# Variants of a minibinder against Immunity protein 22

The starting design is a 94-residue minibinder, modelled with its beta strands and neighbouring loops lying against Immunity protein 22 from Bacteroidota.

Target sequence: MRTEISHFWFGKFKSEDEYFDFIGEDENYYSEDDIEGKYLSEFAKSQDRNHLDHDFMESGFEDENILFEDKFEKYSYASEWILTAKEKLIQLNQNIEEINTVVFISKDQIKNPVSINNSNFNLLYIGEIEYEI

Starting design: HRFYIDMPGYIIENEKGERYRVVRVLFARPYDPDDPESDDADLQVKVTHRRLTTGQEASKRMPIDDEIPETDEEAEALALEVIADLDFEVIEVQ

This is the structural model for those sequences.
């Protein structure tokens, strides 16, 4: 039996533009010769990382009006982690109906995951989830 | 070393009858931040697709035992095998 362990965040962005501004790659990151002190994305910066393997980070901005389990079913292995994620959110007293955003990435990519909360959005770190693949 | 192929001509359908347009397929070994030169990770294939009804993108991925493809023709063939293994059916090729 194979498993993966990923860090999971869930949250609410006020708009899709603000979601892309935070999650999206900086277009200039690859065009510069010296990348020290530069960050691939605002998300990477928030996690104290210059670079993350964004190709294997899964994230999305979803319609709030869809049931949580249906809203996030289209991500890799969602049938194996989605109920666990829901339980963690409920234990953290979150209103799961307001959540419109998921982010997850392999555990080894980020050493000290943190939540982000500001006036435009929140992105709550809910922990690691191990799931069958 | 990574390989990407755009496959926008493919429409795929899951077991629930939901339809997606394939956007691109990535073939890569995930980056190991503790050993950036490592190639010990399994080769992964990630299919990025867009739901036809909403336009929202998402991805599904799985490991495979093959080598990273070197041509679009090899990549397309492998991608179609992975799409089937992810329980999608190709219903249209444009």
């Amino acid at each position: 039996m194979r498993t993966e362990i990923s860090h999971f965040w869930f949250g609410k962005f006020k708009s899709e533009d603000e979601y892309f501004d935070f999650i999206g790659e900086d277009e200039n990151y690859y065009s510069e010769d010296d990348i020290e002190g530069k960050y691939l994305s605002e998300f990477a910066k928030s996690q104290d990382r210059n670079h993350l393997d964004h190709d294997f980070m899964e994230s999305g901005f979803e319609d709030e009006n869809i049931l949580f389990e249906d809203k996030f079913e289209k991500y890799s292995y969602a049938s194996e982690w989605i109920l666990t994620a829901k339980e963690k959110l409920i234990q953290l007293n979150q209103n799961i109906e307001e959540i419109n955003t998921v982010v997850f990435i392999s555990k080894d990519q980020i050493k000290n995951p943190v939540s982000i909360n500001n006036s435009n959005f929140n992105l709550l770190y809910i922990g690691e989830i191990e799931y069958e693949i | 070393h990574r390989f990407y192929i755009d496959m926008p001509g493919y429409i795929i359908e899951n077991e629930k009858g939901e339809r997606y347009r394939v956007v691109r397929v990535l073939f890569a070994r995930p980056y190991d931040p503790d050993d950036p030169e490592s190639d010990d990770a399994d080769l992964q294939v990630k299919v990025t697709h867009r739901r036809l009804t909403t336009g929202q993108e998402a991805s599904k991925r799985m490991p495979i035992d093959d080598e990273i493809p070197e041509t679009d023709e090899e990549a397309e063939a492998l991608a179609l095998e992975v799409i089937a293994d992810l329980d999608f059916e190709v219903i249209e090729v444009q």

Binder Leu26, Ala28, Pro30 and Gln44 gather around Phe56 in a target loop, while binder Arg2 forms salt bridges with Asp53 and Asp55 of that loop. The binder's fifth strand runs past target Lys74 and carries Arg61, which pairs with target Glu4 and Glu58. Binder Asp42 pairs with the target's own Arg2.

All structures are computed, and so is every verdict on whether a change strengthens, weakens or maintains binding; nothing is measured. Each mutant is made from and compared with the working design, the best variant so far.

## 1. L26Y+R61V

This mutant is far inferior to the starting design by the score. Valine cannot make binder Arg61's salt bridges to target Glu4 and Glu58, and tyrosine adds bulk where Leu26 rests against target Asp55 and Phe56. The complex cannot be modelled reliably, and either change could be responsible.

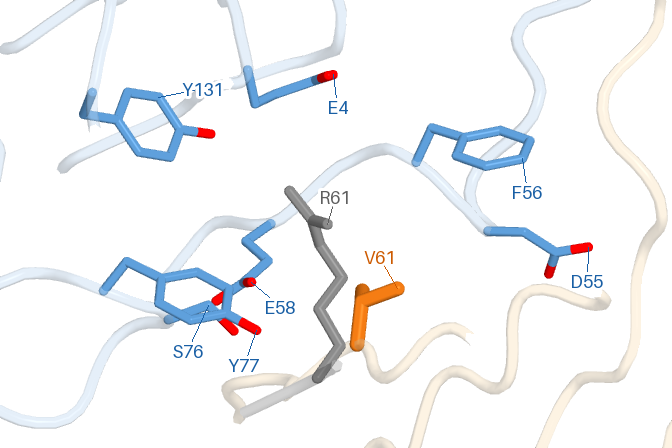
R61V is shown with the old side chain in gray, the new one in orange, and target residues including Glu4, Phe56 and Glu58 in blue. Throughout, dashed lines are the polar contacts of just the one model drawn; the text follows the consensus of the predictions, so the two can differ.

## 2. Y4R

By the score, Y4R is level with the working design. A hydrogen bond from the binder's first strand to target Asp55 becomes a salt bridge, and binder Lys46 gains packing against the same aspartate. Binder Arg2 already pairs with Asp55, so another positive charge may add little. Tyr4 stays.

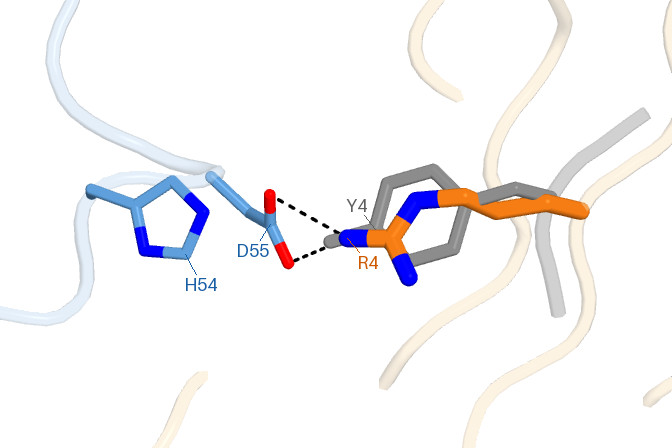
Y4R is shown beside target His54 and Asp55.

## 3. A58Q

A58Q leaves the score essentially unchanged. Glutamine in the fifth strand lies against target Lys74, as alanine does. Contacts appear elsewhere, including a backbone hydrogen bond between binder Ser59 and target Ser76, but bring no net predicted benefit, and the change is not kept.

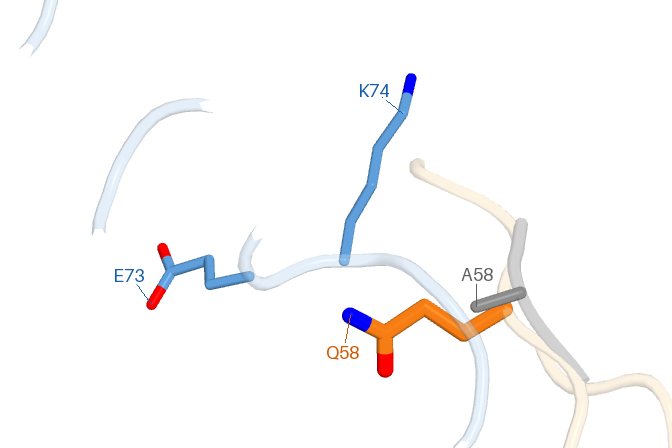
A58Q is shown near target Glu73 and Lys74, with the old binder superimposed on the new pose.

## 4. A28D+E57A

The pair is inferior by the score, and its placement on the target is uncertain. Binder Ala28 sits against target Phe56, where a charged aspartate is plausibly unwelcome, while binder Glu57 only grazes target Lys74. The two effects cannot be separated, and both changes are dropped.

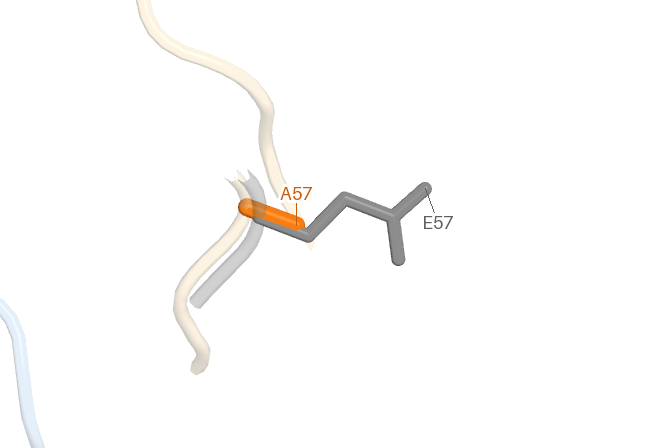
E57A is shown with the mutant superimposed on the earlier pose and no target residue near enough to draw.

## 5. R51D

R51D is superior by the score and enters the working design. Arg51, in the binder's fourth strand, just brushes target Lys74, and the aspartate makes no lasting target contact. Elsewhere, binder Pro63 gains packing with target Ile133, and binder Arg61 loses its packing with target Phe56. These contacts do not clearly explain the gain, though replacing a positive charge with a negative one near Lys74 may help.

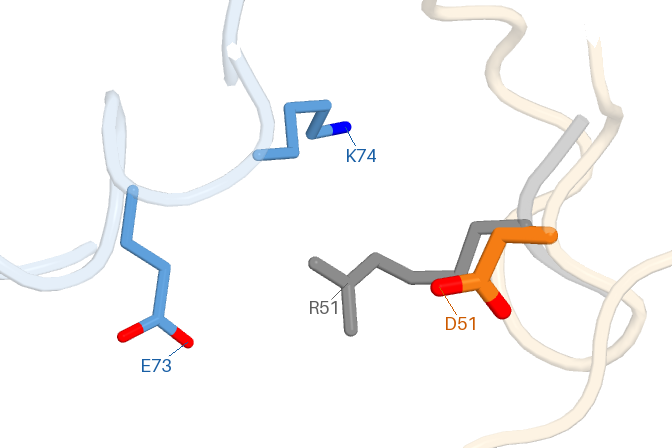
R51D is shown with target Glu73 and Lys74.

## 6. T54N

The score barely distinguishes T54N from the working design. Neither threonine nor asparagine in this binder loop holds a contact with the target, which fits the neutral result. Thr54 remains.

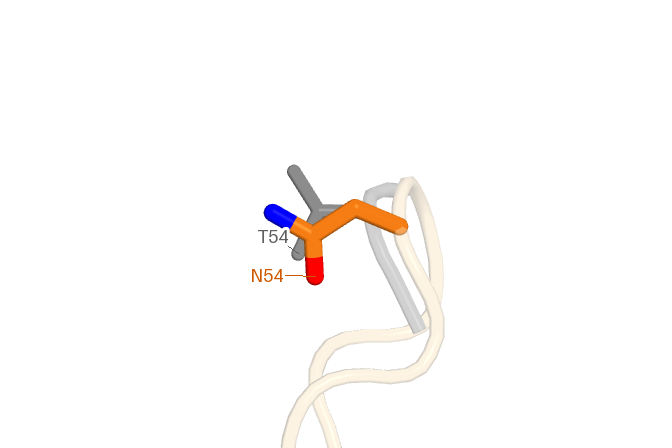
T54N is shown with no target residue close enough to appear.

## 7. L26N

By the score, L26N is inferior and is set aside. Leucine in the third strand touches both target Asp55 and Phe56; asparagine hydrogen-bonds to Asp55 but leaves the aromatic ring. Binder Tyr31 also loses its backbone hydrogen bond to target Asp53. New contacts around Asp55 apparently do not make up for the lost nonpolar cover on Phe56.

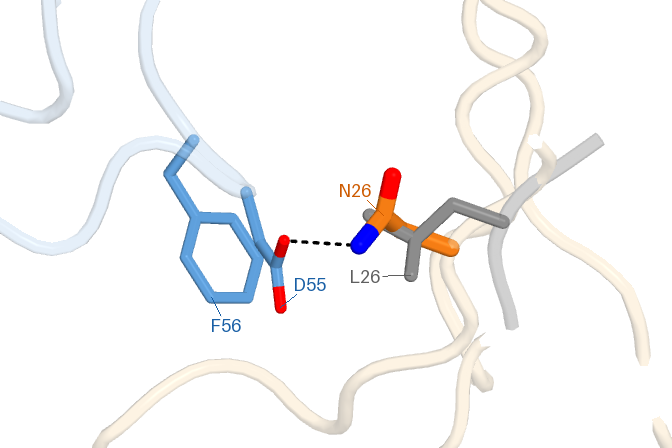
L26N is shown next to target Asp55 and Phe56.

## 8. R2E+Q56T

Together these changes are far inferior by the score, and neither is kept. R2E puts a negative charge where binder Arg2 pairs with target Asp53 and Asp55, so repulsion is plausible. Q56T shortens a side chain that hydrogen-bonds to target Lys74. No dependable model of the complex emerges, and the loss cannot be assigned to one change.

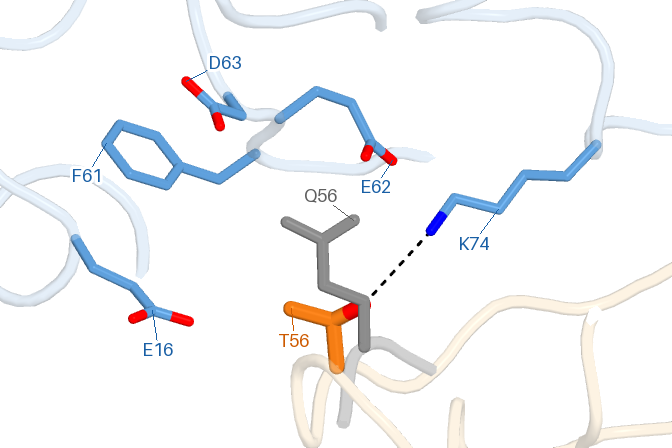
Q56T is shown with target residues including Phe61, Glu62 and Lys74.

## 9. L26E

With L26E the design is far inferior by the score, so leucine stays. The mutant has no trustworthy placement from which to read new contacts. A carboxylate in leucine's place would face both the negative charge of target Asp55 and the nonpolar ring of Phe56, probably suiting neither.

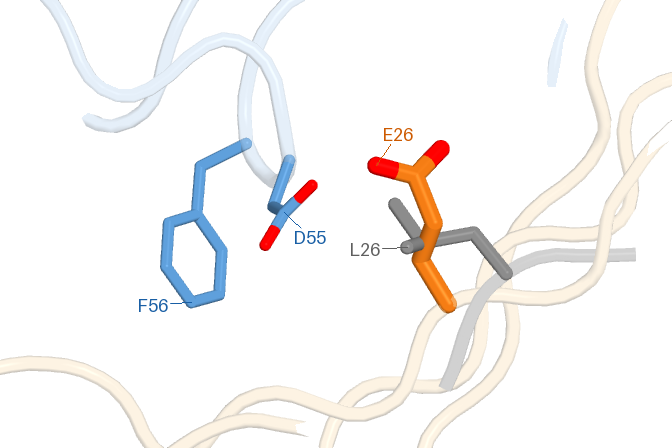
L26E is shown alongside target Asp55 and Phe56.

## 10. R61E

The score marks R61E as far inferior. Binder Arg61 forms salt bridges with target Glu4 and Glu58, plus backbone hydrogen bonds with Ser76 and Tyr77. How the mutant would sit is unresolved, but glutamate likely turns attraction to the two acids into repulsion. Arg61 is retained.

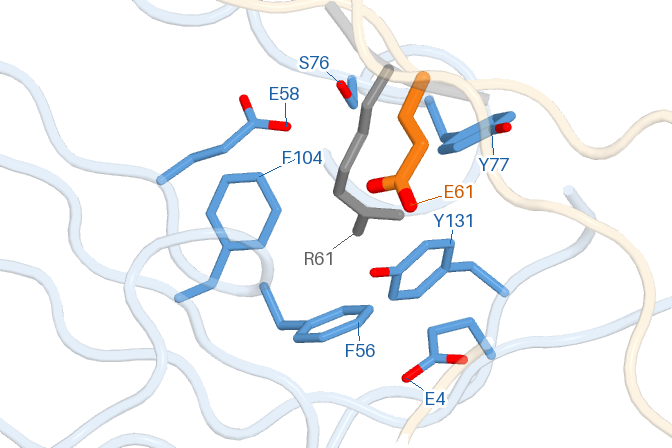
R61E is shown among target residues including Glu4, Glu58, Ser76 and Tyr77.

## 11. D42N

D42N is inferior by the score and is not carried forward. The salt bridge from this binder loop to target Arg2 fades to a marginal contact, and binder Leu26 loses its packing against target Phe56. Since asparagine is about the size of aspartate, the missing charge is the likely cause.

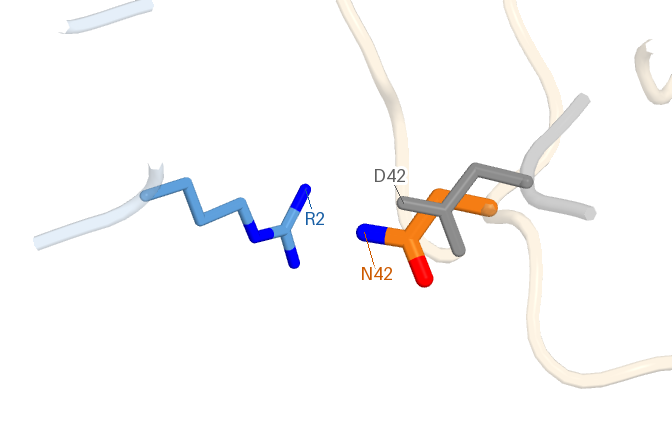
D42N is shown with target Arg2.

## 12. D42E

This mutant is superior by the score, and Glu42 joins Asp51 in the working design. Glutamate keeps the salt bridge to target Arg2, so the contacts alone do not explain the gain. Its extra methylene may let the charges meet with better geometry.

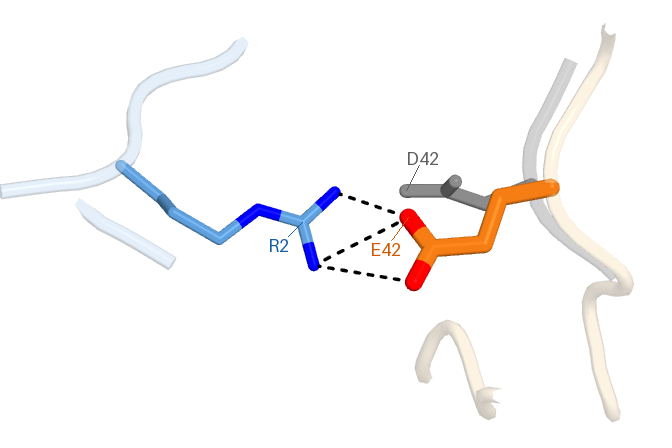
D42E is shown beside target Arg2.

## 13. Y31M+Q56S

By the score the combination is far superior, and both changes are carried forward. Binder Met31 preserves tyrosine's packing against target Asp53 and the backbone hydrogen bonds to Asp53 and Gln109. Binder Ser56 hydrogen-bonds to target Glu62 and Lys74, which Gln56 only skims in the preceding design.

Target Lys74 also gains a salt bridge with binder Asp51 and packing with binder Tyr20, while binder Lys16 settles against target Glu73. This suggests a closer fit along that target loop, although neither change can be credited alone.

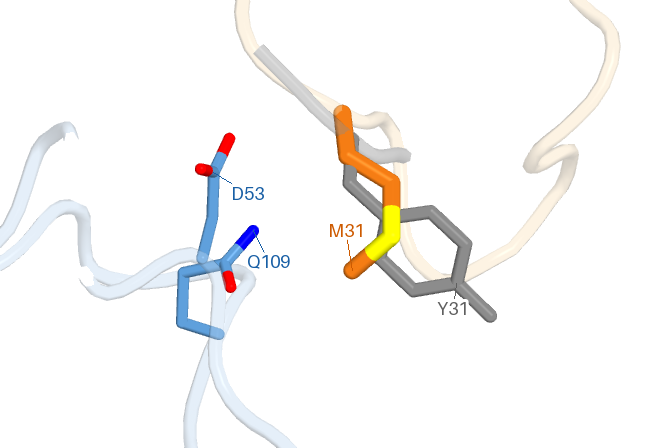
Y31M is shown with target Asp53 and Gln109.

## 14. L26Y

On its own, L26Y is far inferior by the score and is discarded. Tyrosine keeps leucine's contact with target Asp55 but not with Phe56. Binder Arg61 also comes away from Phe56, and binder Arg2 loses its salt bridge to target Asp53. Although binder Lys46 gains packing nearby, the larger ring seems to disturb the fit around this loop.

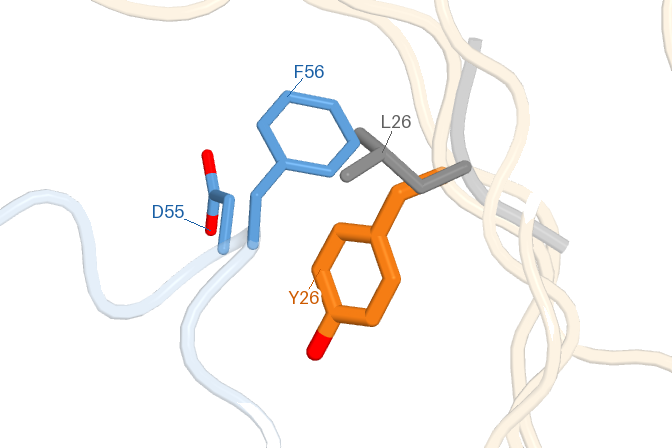
L26Y is shown near target Asp55 and Phe56.

## 15. K16S+D51R

This pair is far inferior by the score, leaving the working design as it is. Serine gives up binder Lys16's packing and salt bridge with target Glu73. The restored Arg51 pairs with target Glu64, but puts a like charge beside target Lys74, formerly Asp51's partner. That agrees with mutant 5, though the share due to each change here is unknown.

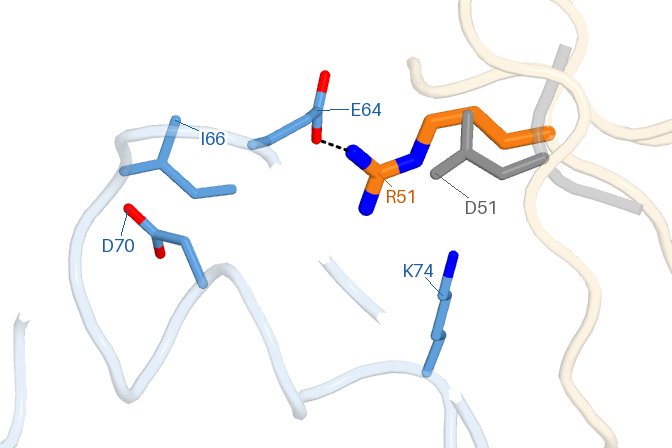
D51R is shown with target Glu64, Ile66, Asp70 and Lys74.

## 16. K16R

K16R is on a par with the working design by the score. Arginine trades lysine's contacts with target Glu73 for a salt bridge to target Asp70, apparently an even exchange. Lys16 stays.

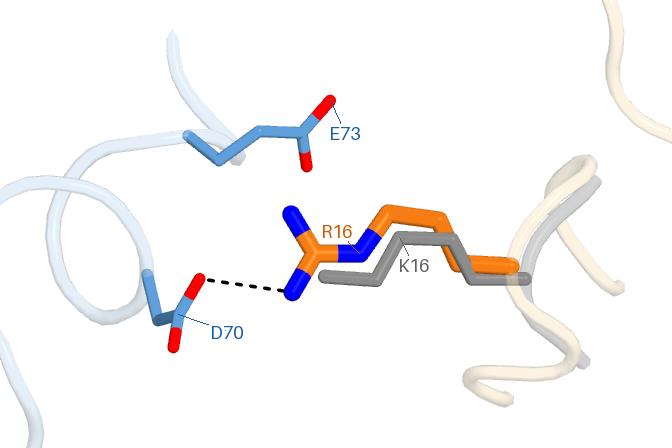
K16R is shown with target Asp70 and Glu73.

## The best design and what the target wants

The best design carries Y31M+D42E+R51D+Q56S. It is far superior to the start by the score, and its interface is predicted with confidence.

Final sequence: HRFYIDMPGYIIENEKGERYRVVRVLFARPMDPDDPESDDAELQVKVTHRDLTTGSEASKRMPIDDEIPETDEEAEALALEVIADLDFEVIEVQ

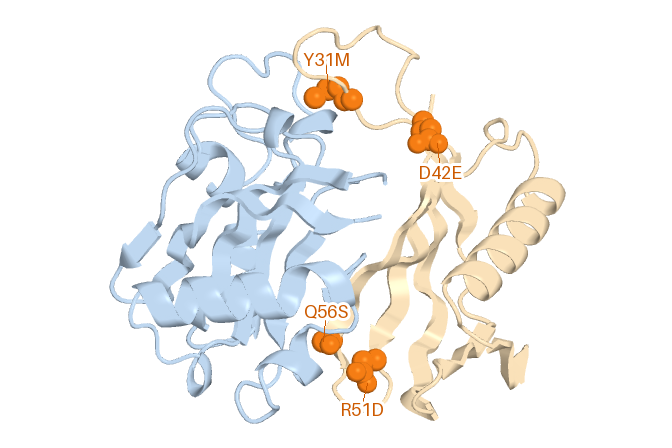
The whole final complex is shown with the target in pale blue, the binder in pale orange, and side chains that differ from the start as orange spheres.

The predictions favor compact, largely nonpolar packing around target Phe56, supplied by binder Leu26, Ala28 and Pro30 together with Gln44. At position 26, leucine is preferred to asparagine and strongly preferred to glutamate or tyrosine.

Around this patch they favor complementary charges: binder Arg61 for target Glu4 and Glu58, an acid at binder position 42 (glutamate over aspartate) for target Arg2, and binder Asp51 near target Lys74. Binder Arg2, Met31 and Ser56 also belong to the favored interface, though their support comes only from paired changes. Lysine and arginine serve about equally at binder position 16, and the single changes tried at 4, 54 and 58 make little difference.

For predicted binding, the things to avoid are a polar or bulky side chain at binder position 26, loss of the negative charge at 42, an acid at 61 and arginine at 51.